Q: How does a small protein grip a site where arginine, lysine and histidine sit among small side chains and exposed backbone? The target is an IclR helix-turn-helix domain-containing protein from Roseicitreum antarcticum, and the binder is a 67-residue minibinder.

Target: MGMERDLGLDVLNPVERDIICALAEIAEGCKTAVRTEQLCAHELLSAVPASSLHRALRGLLTRGWISHPEGRKAGLFMLVR

Starting binder: SPSEAVKDLAEYIEEVFDEDEEAAAAEVDDEEIQELINYVELFYKSGEITEEEAEALIELIYRKRRR

A model of the two together, with the target as the first chain:
């Protein structure tokens, strides 16, 4: 069984990991753009303060784990690959 | 605490509208506007900004909107 360290997930903080898991679950393995509203309603993220969610989303964008759909600048997120 | 969250949101809002590094007419459509408003409301409901601060940020969004 792969450890989180073996997949590179250990470089992410807990909120960032929860975002990745939530996106994967909502997308069901497809490249589906997910709205912030869907993320903050997700079980993994519903208790996360808005500022923490915001910082984690920005961090994931900066490090290339997630992206906005082409032409978008706000509110829609996709897993990169 | 409120002033930090307000600054973070204001900077994000301005970044969304004013990121014009490549002629990219940073065109923000109505759906993106609504998402920004929802984001401000999320901070308000979590208690991180006051009602007055949320109103000011929503006003900022509407003033930045291209319509």
């Amino acid at each position: 069984m792969g450890m989180e360290r073996d997949l590179g997930l250990d470089v992410l903080n807990p909120v960032e990991r929860d975002i990745i898991c939530a996106l994967a679950e909502i997308a069901e393995g497809c490249k589906t753009a997910v709205r912030t509203e869907q993320l903050c309603a997700h079980e993994l993220l519903s208790a996360v303060p808005a500022s923490s969610l915001h910082r984690a989303l920005r961090g994931l964008l900066t490090r290339g784990w997630i992206s906005h759909p082409e032409g978008r600048k706000a509110g829609l997120f996709m897993l990169v690959r | 605490s409120p002033s930090e969250a307000v600054k973070d949101l204001a900077e994000y809002i301005e970044e969304v509208f004013d990121e014009d590094e490549e002629a990219a007419a940073a065109e923000v459509d109505d759906e993106e506007i609504q998402e920004l408003i929802n984001y401000v409301e999320l901070f308000y409901k979590s208690g991180e900004i006051t009602e007055e601060e949320a109103e000011a940020l929503i006003e900022l969004i509407y003033r930045k909107r291209r319509r």

A: It has to match both charge and shape, while replacing the hydrogen bonds that buried polar groups once made to water. All the structures and binding outcomes here are computed, and none is measured. Each mutant makes its substitutions in the binder, working from the best design so far.

Q: Is the mutant with valine 16 to glutamate and alanine 26 to tyrosine a stronger binder than the start?

A: No, it is predicted to be weaker. Val16 rests against target Lys73 and Ala74, whereas Glu16 keeps only Ala74 and forms no salt bridge. Position 26 merely trades a glancing contact with target Lys73 for one with Arg72.

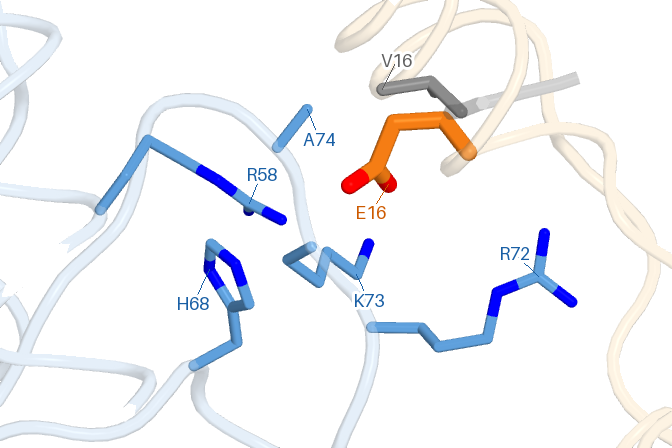
Valine 16 to glutamate near target Lys73 and Ala74, with the old side chain gray, the new one orange and target residues blue. In every panel, a dashed line is a polar contact in that particular model; some don't hold up in repeat predictions, and the text doesn't count them.

Q: Do alanine 26 to glutamate, glutamate 35 to lysine and phenylalanine 43 to tryptophan compromise binding?

A: Yes, severely in the prediction, which finds no reliable pose. Phe43 lies against target Ala50, Ser51 and His54, where tryptophan may be too bulky. Lysine also puts positive charge where Glu35 meets target Gly75, in an already basic loop.

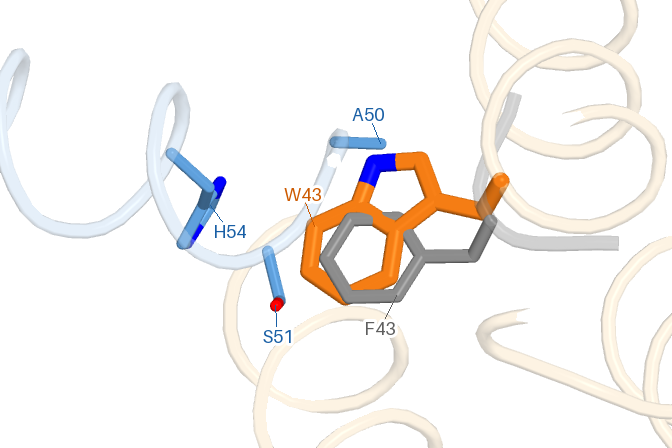
Phenylalanine 43 to tryptophan, with target Ala50, Ser51 and His54.

Q: Are glutamate 31 to isoleucine, tyrosine 39 to proline and glutamate 48 to arginine predicted to make a better binder?

A: No, a worse one, which sits differently. Position 31 loses its salt bridge to target Arg72, position 39 leaves target Thr36 and His54, and position 48 gives up hydrogen bonds to target Ala50 and Ser51, only grazing target Ser46. Proline probably also strains the binder's second helix.

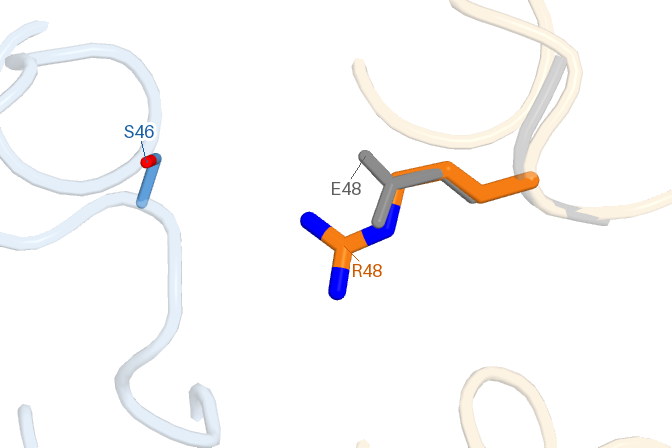
Glutamate 48 to arginine near target Ser46, with the old binder laid onto the new pose.

Q: Where does the mutant with aspartate 29 to serine, glutamate 32 to aspartate and tyrosine 39 to leucine land?

A: Above the start in predicted binding, so it becomes the best design so far. Asp32 retains the hydrogen bonds to the backbone of target Lys73 and Ala74 and gains a salt bridge to Arg72, while binder positions 29 and 31 lose theirs. Leu39 still touches target His54, without tyrosine's hydrogen bond or Thr36 contact. The shorter acid may fit the target loop better, though its effect isn't isolated.

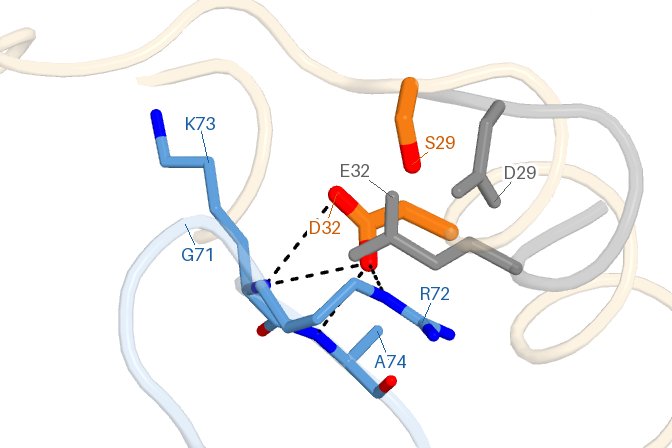
Glutamate 32 to aspartate and aspartate 29 to serine, with target Gly71 through Ala74.

Q: Do glutamate 27 to aspartate, aspartate 32 to arginine and glutamate 35 to lysine disrupt association?

A: Yes, modelled association is badly disrupted, with no dependable pose. Glu27 only brushes target Lys73, but Asp32 pairs with target Arg72, and binder Glu35 with target Arg35. Reversing those charges plausibly turns attraction into repulsion.

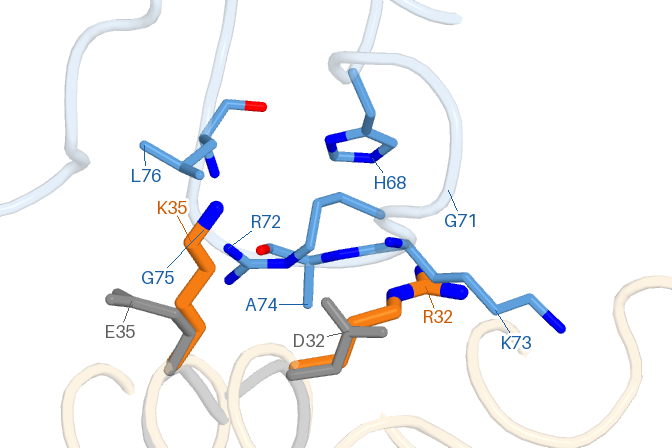
Aspartate 32 to arginine and glutamate 35 to lysine, laid onto the earlier pose beside target Gly71 through Leu76.

Q: Do aspartate 8 to glutamine and glutamate 35 to alanine leave binding better or worse?

A: Better, as predicted, and both carry forward. Gln8 exchanges a salt bridge with target Arg55 for a hydrogen bond to the backbone of target Ser51. Ala35 gives up target Arg35 and Gly75 but stays against Ala74, and binder Glu19 gains a salt bridge to target Lys73. Close fit may matter more here than the lost charge pairs.

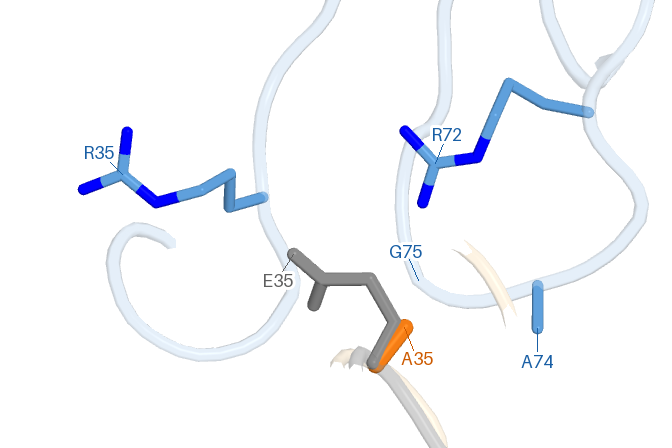
Glutamate 35 to alanine, with target Arg35, Ala74 and Gly75.

Q: Do tyrosine 12 to tryptophan, glutamate 27 to tyrosine and alanine 35 to valine make a stronger binder?

A: No, one expected to be far weaker, with no clear placement. Tyr12 lies against target His54 and Arg58, and Ala35 against target Ala74. Enlarging either could crowd the interface.

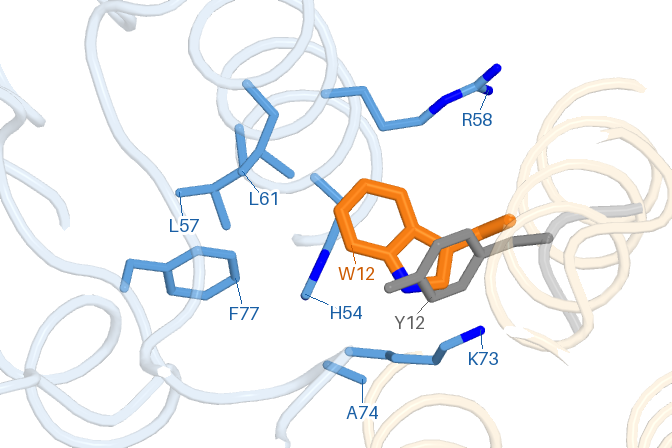
Tyrosine 12 to tryptophan, with target residues including His54 and Arg58.

Q: Do valine 16 to alanine and leucine 42 to isoleucine compromise binding?

A: Yes, predicted binding falls. Position 16 loses its backbone hydrogen bond to target Lys73, and binder Glu19 loses its salt bridge to that lysine. Ile42 keeps target Glu37 and Cys40 but loses Thr36. Either loosened patch could be responsible.

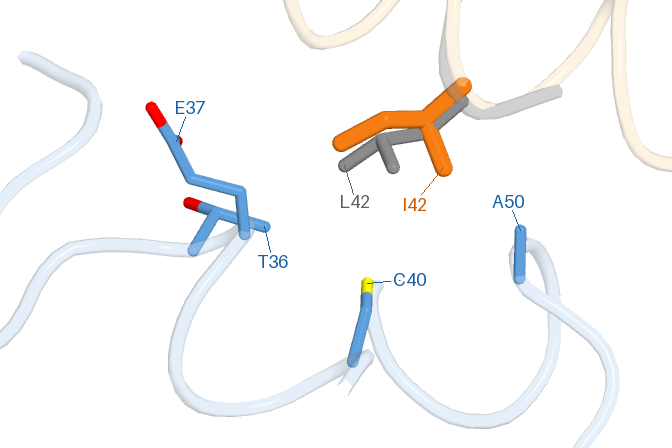
Leucine 42 to isoleucine, with target Thr36, Glu37 and Cys40.

Q: Is the mutant with tyrosine 12 to asparagine and serine 46 to isoleucine predicted to be better?

A: No, far worse, and its position on the target is uncertain. Binder Ser46 hardly reaches target Ala50, so the likelier cause is losing the broad Tyr12 ring against target His54 and Arg58.

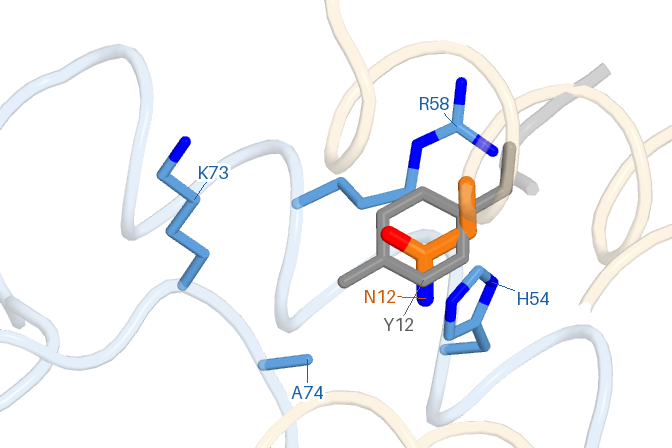
Tyrosine 12 to asparagine, with target His54 and Arg58.

Q: Where do glutamine 8 to aspartate, aspartate 32 to glutamate and leucine 39 to tyrosine land the binder?

A: Far below the best design so far in computed binding. These are the starting residues: Asp8 leaves target Ser51 to pair with Arg55, Tyr39 regains its hydrogen bond to target His54, and Glu32 keeps aspartate's salt bridge and hydrogen bonds. The contacts don't explain so large a drop.

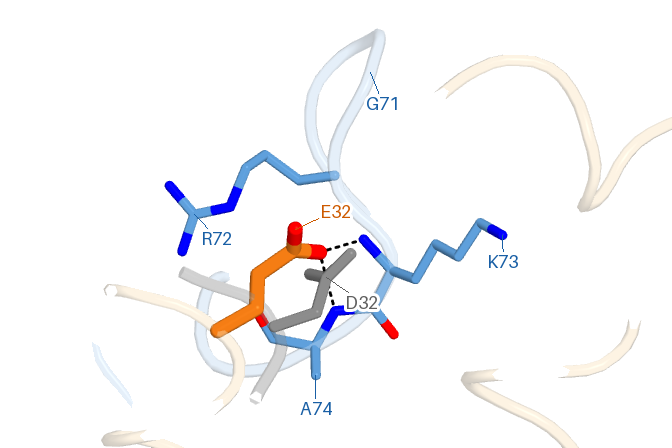
Aspartate 32 to glutamate, with target Arg72, Lys73 and Ala74.

Q: Do alanine 35 to leucine and phenylalanine 43 to leucine leave binding better or worse?

A: Much worse, by prediction. Leu35 reaches beyond target Ala74 to Gly75 and Leu76, while Leu43 keeps target Ala50 but loses Ser51 and His54. Binder Gln8 and Glu19 also lose their polar links. Extra bulk at 35 may shift the binder, or the missing ring may be the cause.

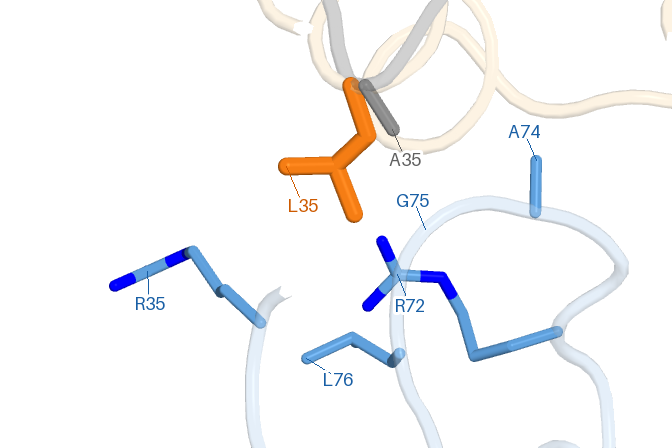
Alanine 35 to leucine, with target Ala74, Gly75 and Leu76.

Q: Do glutamate 19 to tyrosine, aspartate 32 to leucine and glutamate 48 to histidine disrupt association?

A: Yes, predicted association suffers greatly, and no convincing pose emerges. Each replaced acid has a polar partner: Glu19 has target Lys73, Asp32 has target Arg72 and the adjoining backbone, and Glu48 has target Ala50 and Ser51. Leucine's side chain, in particular, can supply neither charge nor hydrogen bonds.

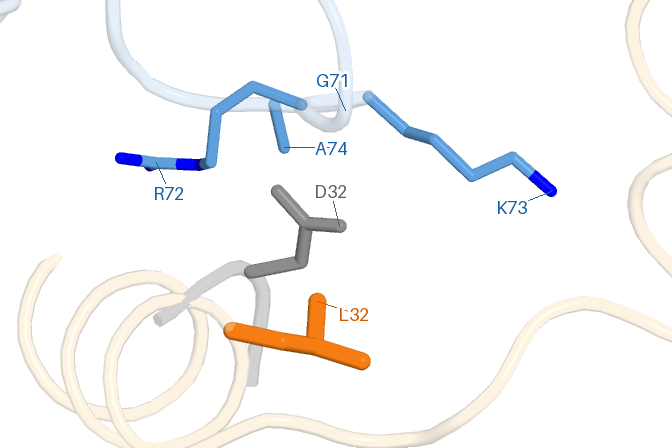
Aspartate 32 to leucine, laid onto the earlier pose beside target Gly71 through Ala74.

Q: Is the mutant with serine 46 to arginine and arginine 67 to glutamine a stronger binder?

A: No, it is modelled as about equivalent and isn't kept. Binder Ser46 skims target Ala50, whereas Arg46 hydrogen-bonds to the backbone of target Cys40. Nearby packing rearranges, perhaps offsetting that gain. Position 67 has no lasting contact either way.

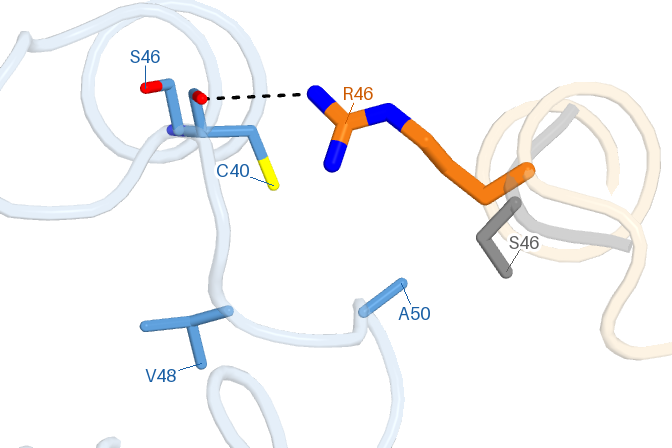
Serine 46 to arginine, with target Cys40 and Ala50.

Q: Do alanine 26 to leucine, valine 28 to phenylalanine and alanine 35 to valine compromise binding?

A: Yes, predicted binding drops sharply. Position 28 still touches target Lys73, but binder positions 16 and 26 lose their backbone hydrogen bonds to it. Val35 adds contact with target Gly75 while Asp32 loses its bond to target Ala74. The larger side chains may push this loop away.

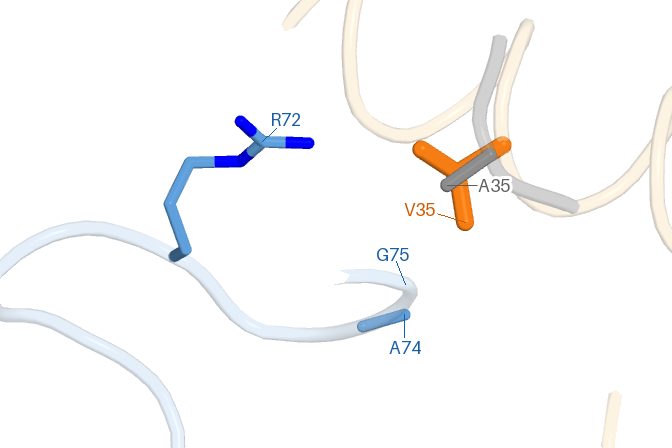
Alanine 35 to valine, with target Arg72, Ala74 and Gly75.

Q: Are alanine 35 to leucine and glutamate 48 to tyrosine predicted to give a better binder?

A: No, a far worse one, without a trustworthy pose. Leucine may crowd the spot where Ala35 meets target Ala74, and tyrosine removes the carboxylate that hydrogen-bonds to target Ala50 and Ser51.

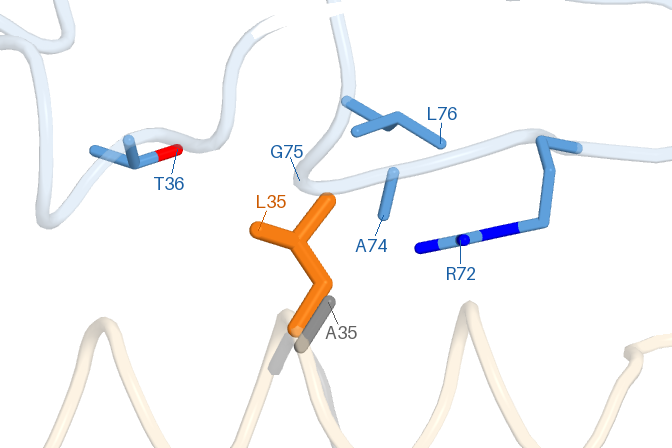
Alanine 35 to leucine, laid onto the earlier pose beside target Ala74, Gly75 and Leu76.

Q: Where does the mutant with alanine 26 to aspartate, glutamate 31 to tryptophan and leucine 39 to glutamine land?

A: Far below the best design so far in the prediction, with its pose unresolved. Beforehand, Ala26 bonds through its backbone to target Lys73, Glu31 leans on target Arg72, and Leu39 on target His54. Polar glutamine may replace leucine poorly, but any of these substitutions could contribute.

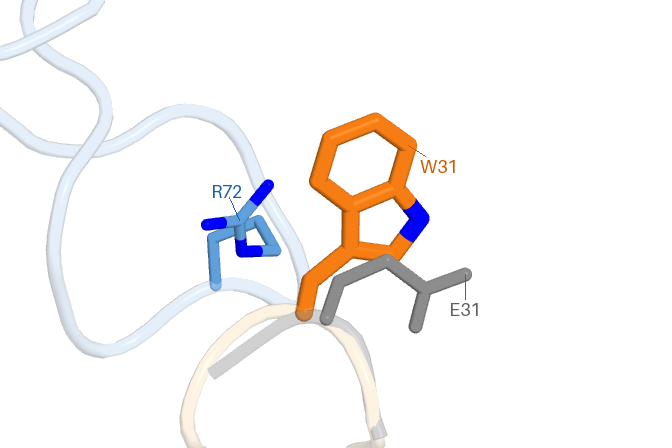
Glutamate 31 to tryptophan, laid onto the earlier pose beside target Arg72.

Q: Do valine 16 to isoleucine, alanine 25 to glycine and arginine 66 to alanine leave binding better or worse?

A: Better in the model, and all three carry forward. Ile16 keeps the backbone hydrogen bond to target Lys73 and now packs against it too, plausibly because lysine's long hydrocarbon stem suits a larger nonpolar neighbor. Positions 25 and 66 make no steady contact before or after, though indirect effects are possible.

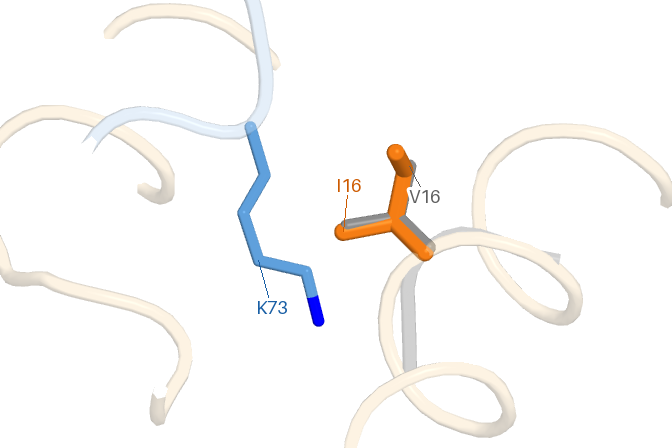
Valine 16 to isoleucine, with target Lys73.

Q: Do proline 2 to methionine, glutamate 41 to arginine and glutamate 55 to arginine disrupt association?

A: No, predicted association is essentially unaffected, and they aren't adopted. None of these positions engages the target in either form, which probably explains why even charge reversals are tolerated.

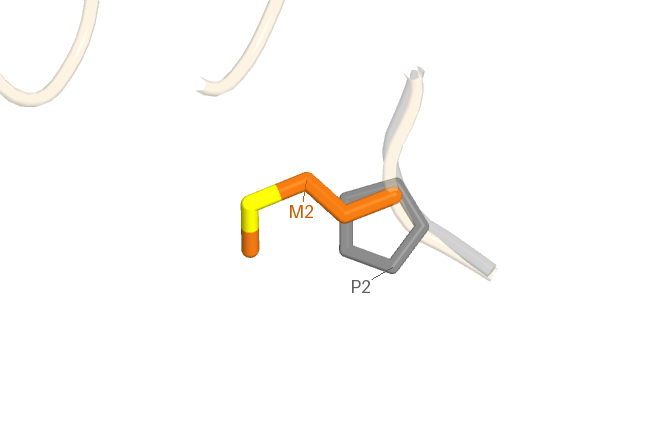
Proline 2 to methionine, with no target residue close enough to draw.

Q: Do glutamine 8 to serine, aspartate 20 to tyrosine and leucine 42 to isoleucine make a stronger binder?

A: No, computed binding is about equivalent, so the best design so far stands. Ser8 loses the hydrogen bond to target Ser51, while Tyr20 settles against target Lys73, which Asp20 only grazes. Ile42 keeps target Thr36, Glu37 and Cys40 this time. Binder Ala26 and Leu39 lose contacts, and gains and losses may roughly cancel.

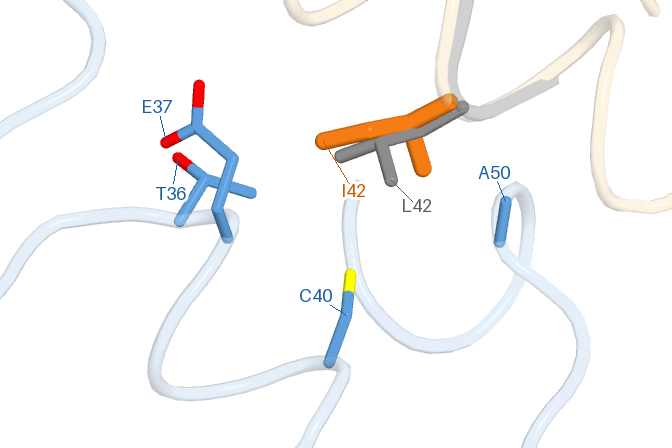
Leucine 42 to isoleucine, with target Thr36, Glu37, Cys40 and Ala50.

Q: Which design is best overall?

A: The one carrying Gln8, Ile16, Gly25, Ser29, Asp32, Ala35, Leu39 and Ala66. It is predicted to bind far better than the start, with a confidently modelled interface.

Final binder: SPSEAVKQLAEYIEEIFDEDEEAAGAEVSDEDIQALINLVELFYKSGEITEEEAEALIELIYRKRAR

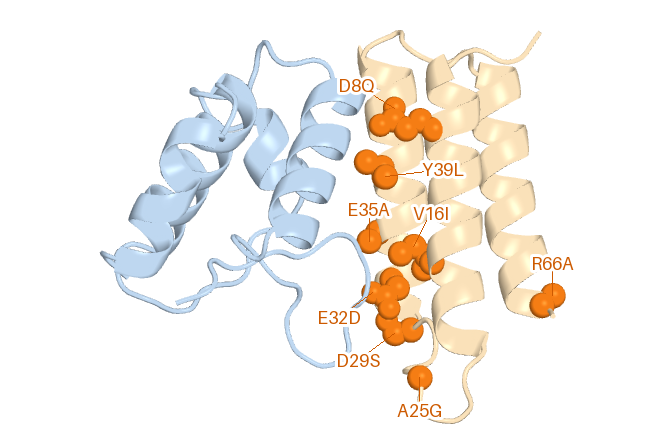
The whole final complex, with the target pale blue, the binder pale orange and side chains that differ from the start as orange spheres.

Q: What does this target want from a binder?

A: At the target's Arg72 to Ala74 loop, the predictions favor a short acid, binder Asp32, that engages both charge and backbone. Around it they favor small Ala35 and nonpolar Leu36 against target Ala74, with Ile16 and the backbone of Ala26 holding target Lys73.

Along the target's helices, they favor aromatic Tyr12 and Phe43 and aliphatic Leu39 around target His54, and a nonpolar side chain at 42 against target Thr36, Glu37 and Cys40. Polar groups complete the modelled interface: Glu15 pairs with target Arg58, Asn38 bonds to target Glu37, Gln8 to target Ser51, and Glu48 to target Ala50 and Ser51.

Because the substitutions come in groups, these individual preferences are inferences. The predictions argue against positive charge at binder positions 32 and 35, bulk at 35, removing or enlarging the rings at 12 and 43, and giving up the acids at 32 and 48.